Nanobody variants against a RimJ/RimL family protein N-acetyltransferase

The target was a RimJ/RimL family protein N-acetyltransferase: MADITLRLWSEDDLWLLHRANTAEMTAHLNGPESDAEVADRHARYLRYVETGEARMFVIRHGTQEVGSIGYWSVRWREQDAFETGWFVLPEAQGQGIAGRAVGLLRDDISSQGGDSRPLVAFPETDNPASNAVCRRAGLQLVGTITASFRGADLTMNEWVLDGYERRGS

The starting nanobody, numbered sequentially like the target, was: EVQLVESGGGLVQPGRSLTLSCAASGFKFSGYEEGWYRQAPGKQRELVAAINIMFIYYADSVKGRFTISRDNAKNSIYLQMNSLRPEDTALYYCARLELITPPKPETYWGQGTQVTVSS

Structure prediction before any mutation:
Amino acid sequence: MADITLRLWSEDDLWLLHRANTAEMTAHLNGPESDAEVADRHARYLRYVETGEARMFVIRHGTQEVGSIGYWSVRWREQDAFETGWFVLPEAQGQGIAGRAVGLLRDDISSQGGDSRPLVAFPETDNPASNAVCRRAGLQLVGTITASFRGADLTMNEWVLDGYERRGS
Amino acid sequence: EVQLVESGGGLVQPGRSLTLSCAASGFKFSGYEEGWYRQAPGKQRELVAAINIMFIYYADSVKGRFTISRDNAKNSIYLQMNSLRPEDTALYYCARLELITPPKPETYWGQGTQVTVSS
């Protein structure tokens, strides 16, 4: 119904990566991956969940799997941070699902004892949907970065929640 | 001190395989992006493959033949090179890629390991 839940990535979730691996959904990620690369991503997600290197989730809306969200450790502006990223399948977009998923992700970070680290996201500047999700989820825009990403230069916004802003910078 | 040490190069025949390794010290890979570059004599250094925890990149010339991987516990990255061709002959460097503008304003480099593909 209207309930959004997160569950950890599992062996049965490969299909979701294939569904997300379209030109349209990867336009802000430098295009789709090959089938072998998608299979490798799935294997990496399974390993990360097991080892704790990242917490990768499936987003559920009622009984339907509609996307993915996760977080992982990064070094950002000379401090330890968590980076987040997500996708929501086209048929589920436009319903505020990603923003609600970010809220649930924050609850997970708290449950794992990670509240002291800032949560960051780096949507491309010309990705209005993802930037709107960051704003509605309460992240603050603190900068713009141009970086090499999958062999191309992307200009991305730096969105931050907690930690960094609490230092009074 | 940041250090990157490459190994695994050698002389091989076309069609054969090699695995390159890069061990890092002075930083933890998990918070950064690393990559393999190569430079053939008289040519510019080119990015071959890059990896961070979420994303992997391959140059078109090696897609489907080369595989980059990372073992955060060993603080190492690897490049599995299959179906090697003479044009893959180069000095291969491991590098830590900076995410600051411009895309590679500061890159930490190793000394490199030579790969020679020749009959």

Every structure and binding outcome here came from computation, and none was measured.

1. The first trial changed binder Tyr57 to Glu, replacing a CDR2 ring that rested against target Arg150 and Gly151. The replacement was worth a look, because it greatly impaired predicted binding relative to the start. The variant could not be placed reliably on the target, so a nearby arginine was apparently not enough to make an acid suitable.

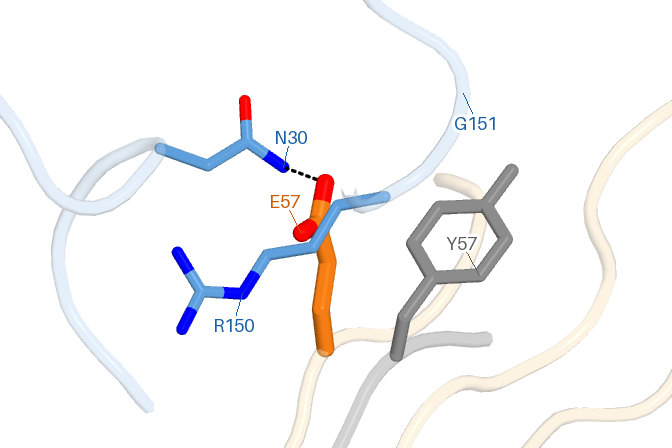
Binder Tyr57 to Glu, with the old side chain gray, the new one orange, and target Asn30, Arg150 and Gly151 blue. Each close-up shows one of several predicted models, with close polar atoms joined by dashes; the discussion ignores those that don't recur across predictions.

2. Next came binder Met54 to Tyr, in CDR2. The methionine lay against target Tyr45, Met56 and Trp72, and its backbone hydrogen-bonded to Arg41. The variant was expected to bind about as well as the current lead, still the starting design. It adopted a different pose, with the tyrosine touching target Ser73, Val74 and Asp80 and hydrogen-bonding to Asp80 and the Val74 backbone. These contacts may have offset those lost.

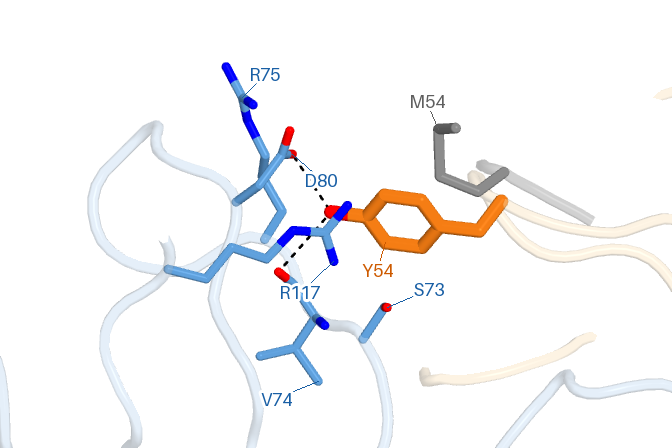
Binder Met54 to Tyr, with the old binder laid onto the new pose near target Ser73, Val74 and Asp80.

3. Binder Glu33 to Met altered a CDR1 residue that only grazed target Ser148. The computed result was weaker binding. The methionine merely brushed target Phe149, so direct contacts explained little, though losing the negative charge may have mattered.

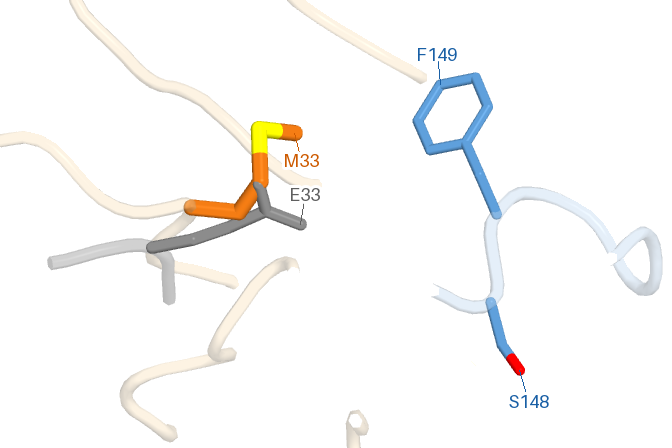
Binder Glu33 to Met, with target Ser148 and Phe149.

4. Binder Met54 to Asp revisited the side chain lying against target Tyr45, Met56 and Trp72. This replacement severely impaired predicted binding, and no dependable pose emerged. A short, charged side chain was probably a poor match for those largely nonpolar neighbors.

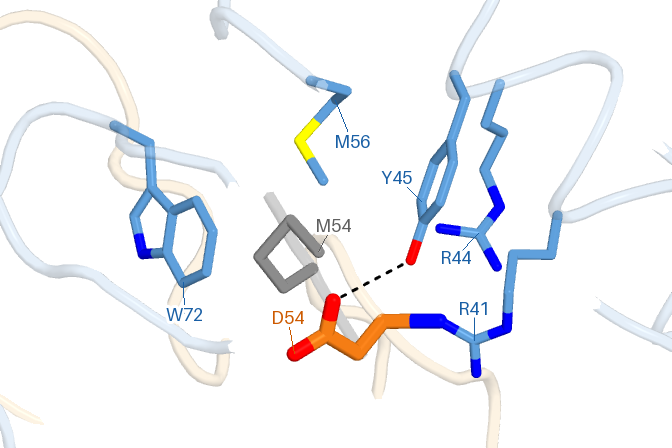
Binder Met54 to Asp, with target Arg41, Tyr45, Met56 and Trp72.

5. Binder Thr107 to Ile changed a CDR3 residue with no lasting target contact. The variant was expected to bind more tightly, and it became the current lead. The isoleucine made no steady contact either, but the pose shifted. Binder Leu47 met target Arg150, while binder Tyr57 and the Tyr58 backbone engaged target Asn30. CDR2 also gave up contacts with target Tyr45 and Phe149 and a hydrogen bond to Arg44. The benefit therefore seemed indirect.

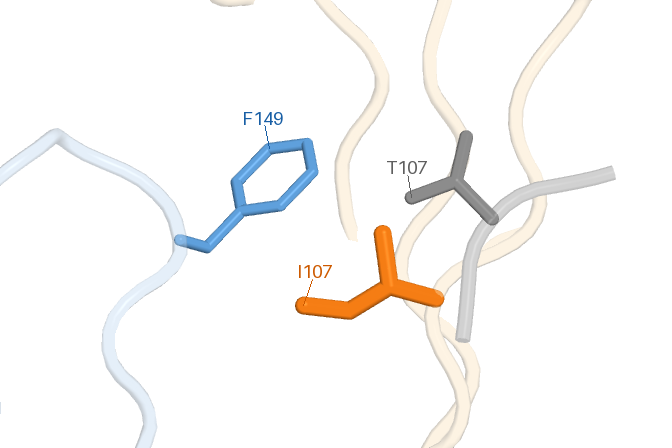
Binder Thr107 to Ile, with target Phe149.

6. Binder Tyr57 to Glu was tried again, now with Ile107 present and the tyrosine touching target Asn30. Computed binding was essentially unaltered from the current lead, which stayed in place. The glutamate kept that contact, hydrogen-bonded to Asn30 and formed a salt bridge with target Arg150. The contrast with the first trial suggested that tolerance for this charge depended on how the binder sat.

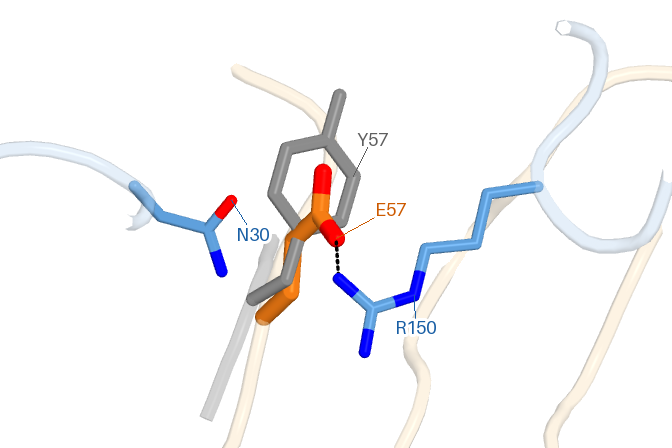
Binder Tyr57 to Glu, with target Asn30 and Arg150.

7. Binder Glu34 to Ile replaced a CDR1 acid that had no persistent partner on the target. The change sharply impaired predicted binding and left no trustworthy pose. Contacts did not explain this, although the glutamate might have supported the binder's own shape or charge balance.

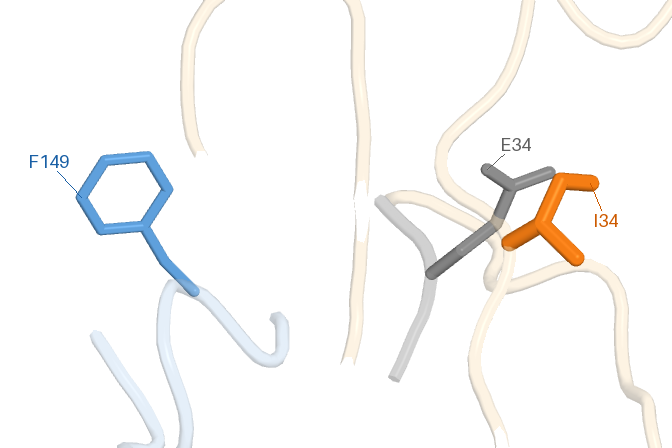
Binder Glu34 to Ile, with target Phe149.

8. Binder Met54 to Tyr returned on the current lead, where methionine touched target Met56 and Trp72 and kept its backbone hydrogen bond to Arg41. The variant was expected to bind less tightly. Again the pose changed, bringing tyrosine to target Ser73, Val74 and Asp80 with the same hydrogen bonds as in the second trial. That arrangement had matched the start but apparently fell short of the improved lead.

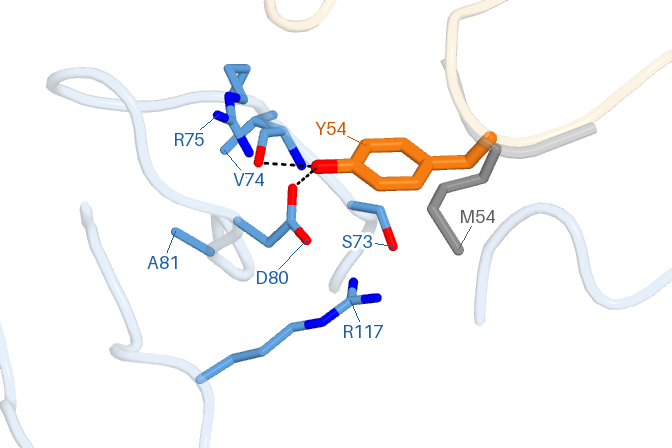
Binder Met54 to Tyr, with the old binder superimposed on the new pose beside target Ser73, Val74 and Asp80.

9. Binder Ile100 to Glu changed a CDR3 residue that leaned on target Arg75 and shared a backbone-to-backbone hydrogen bond with Glu78. Computed binding was much tighter, and this became the current lead. The glutamate formed a salt bridge with Arg75, kept the backbone pairing and added a hydrogen bond to the Glu78 backbone. Elsewhere, binder Tyr32 engaged target Val74 and Glu83, and binder Met54 regained target Tyr45. Giving the arginine an oppositely charged partner probably drove the gain.

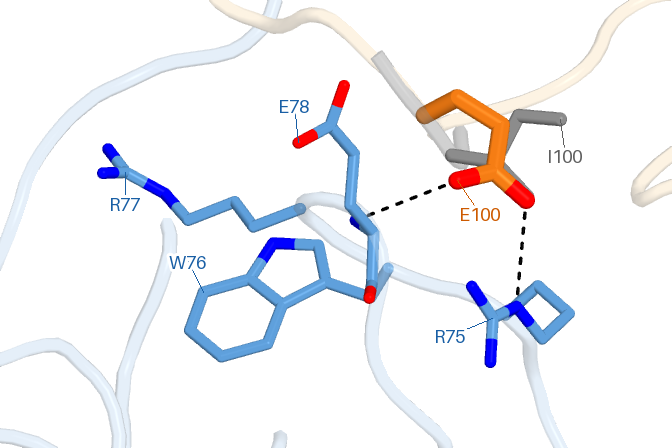
Binder Ile100 to Glu, with target Arg75, Trp76, Arg77 and Glu78.

10. Binder Arg96 to Ser shortened a CDR3 side chain that only skimmed target Phe149. The replacement hardly moved predicted binding and was not kept. Serine touched Phe149 just as lightly. The contacts newly gained by binder Tyr32 and Met54 disappeared, while others formed with target Glu53, Ala54 and Gly85, perhaps an even exchange.

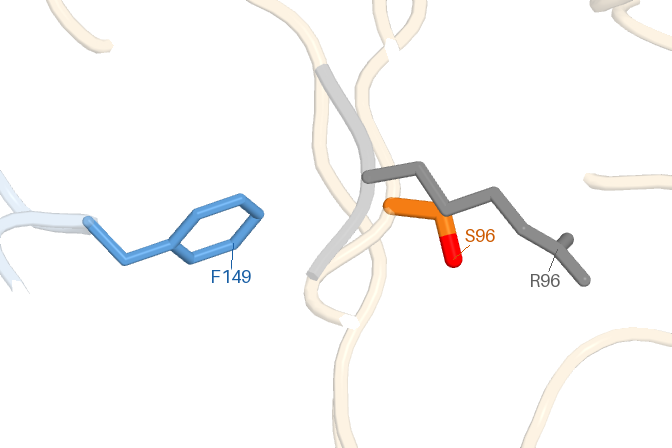
Binder Arg96 to Ser, with target Phe149.

11. Binder Ile53 to Tyr altered a CDR2 residue nestled among target Tyr48, Glu53 and Trp72, its backbone hydrogen-bonded to Tyr48. The variant was expected to bind far less tightly than the current lead. Its placement was uncertain, plausibly because the large, rigid ring could not fit the space that isoleucine filled.

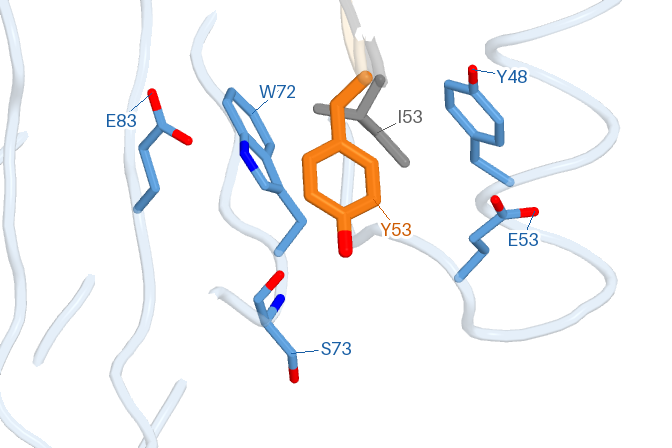
Binder Ile53 to Tyr, with the variant laid onto the earlier pose near target Tyr48, Glu53 and Trp72.

12. Binder Ile53 to Leu replaced the same isoleucine beside target Tyr48, Glu53 and Trp72. Computed binding was about the same, so the current lead stood. Leucine lost the Glu53 contact but retained both aromatic partners, and its backbone hydrogen-bonded to target Arg44 as well as Tyr48. Size and nonpolar character seemed to matter more here than branching.

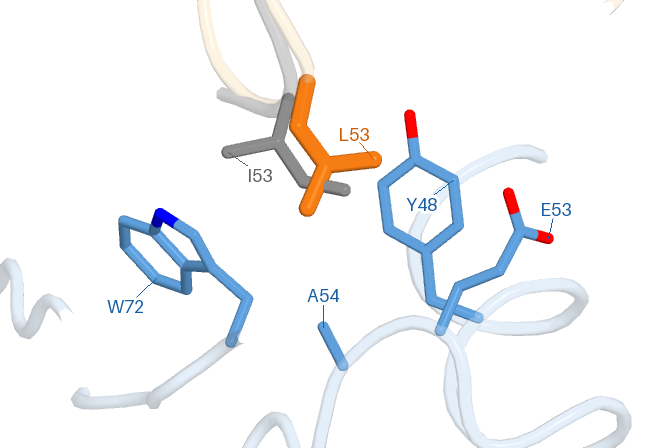
Binder Ile53 to Leu, with target Tyr48, Glu53, Ala54 and Trp72.

13. Binder Pro103 to Asn changed a CDR3 residue whose backbone hydrogen-bonded to that of target Thr146. The replacement was worth a look, because it improved predicted binding, and it was carried forward. Asparagine hydrogen-bonded to target Arg77 instead. Binder Lys28 gained a salt bridge with target Asp80, and binder Phe29 reached target Ser73, although binder Tyr32 and Met54 lost the contacts gained in the ninth trial. The polar side chain, a freer loop, or both may have helped.

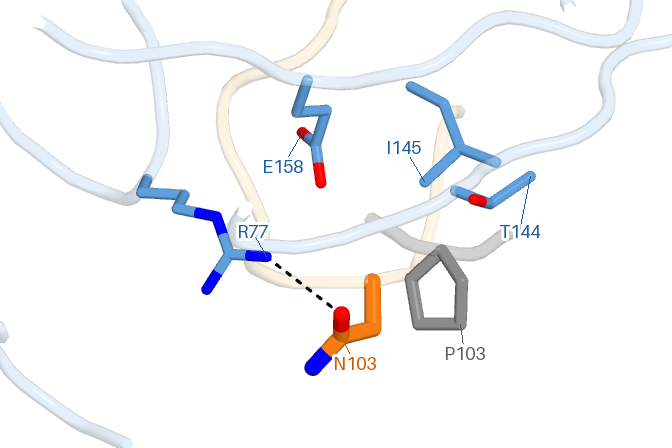
Binder Pro103 to Asn, with target Arg77, Thr144, Ile145 and Glu158.

14. Binder Tyr32 to Phe removed the hydroxyl from a CDR1 ring lying against target Glu83, Phe122 and Met156. The variant was expected to bind about as well as the current lead and was not adopted. Phenylalanine kept the same neighbors, suggesting that the ring sufficed in this setting.

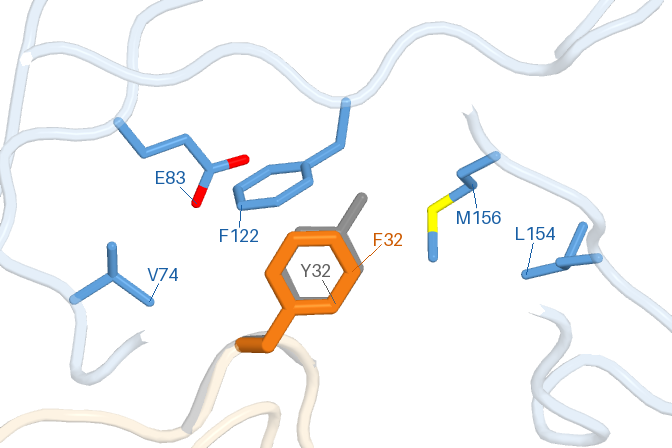
Binder Tyr32 to Phe, with target Glu83, Phe122 and Met156.

15. Binder Glu34 to Arg reversed the charge of a residue now in glancing contact with target Phe149. Computed binding was far weaker, with no reliable pose. Contacts again offered little explanation, but the losses with both isoleucine and arginine suggested an indirect role for the glutamate.

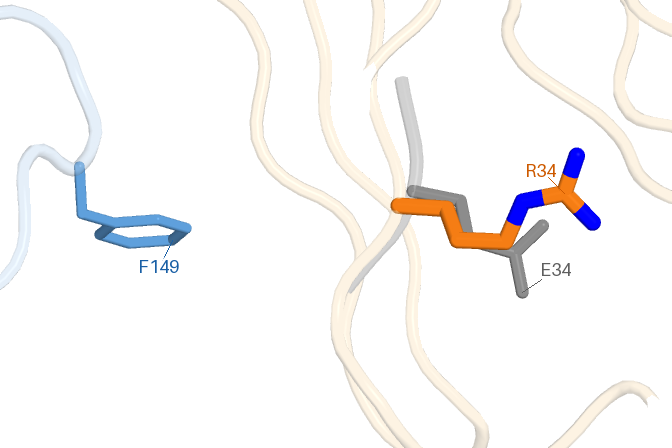
Binder Glu34 to Arg, with target Phe149.

The best design overall combined Thr107 to Ile, Ile100 to Glu and Pro103 to Asn. Its interface was modelled with confidence, and it was predicted to bind far better than the start.

Its sequence was: EVQLVESGGGLVQPGRSLTLSCAASGFKFSGYEEGWYRQAPGKQRELVAAINIMFIYYADSVKGRFTISRDNAKNSIYLQMNSLRPEDTALYYCARLELETPNKPEIYWGQGTQVTVSS

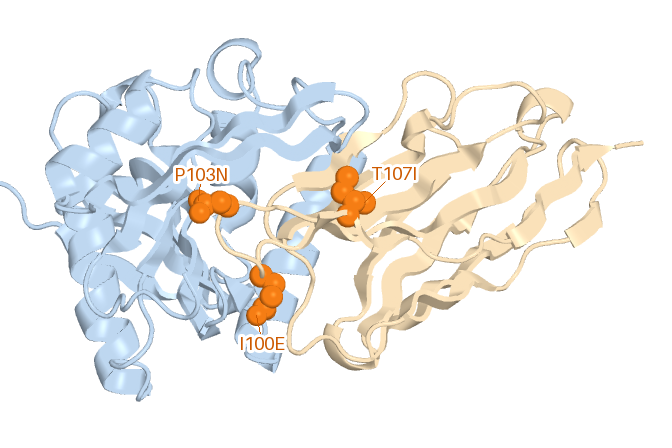
The whole final complex, with the target pale blue, the binder pale orange and side chains differing from the start as orange spheres.

For this target, the predictions favored polar partners along the stretch from Arg75 to Asp80. An acid at binder position 100 paired with target Arg75, and an amide at position 103 hydrogen-bonded to target Arg77. The backbones of binder Leu99 and Glu100 also held this stretch, and binder Lys28, never varied, paired with target Asp80.

They also favored well-fitted nonpolar side chains against the target's aromatic residues. That meant isoleucine or leucine at binder position 53 beside target Tyr48 and Trp72, methionine at 54 beside Trp72, and tyrosine or phenylalanine at 32 beside target Phe122. Isoleucine was preferred to threonine at binder position 107 and touched target Phe149 in the final design. The predictions supported keeping binder Glu33, which by then formed a salt bridge with target Arg150, and binder Glu34, despite its scant contact.

The binder replacements they argued against were tyrosine at 53, aspartate at 54, methionine at 33, and isoleucine or arginine at 34. Tyrosine at 54 and glutamate at 57 were neutral in one background and harmful in another, so the predictions favored keeping Met54 and Tyr57.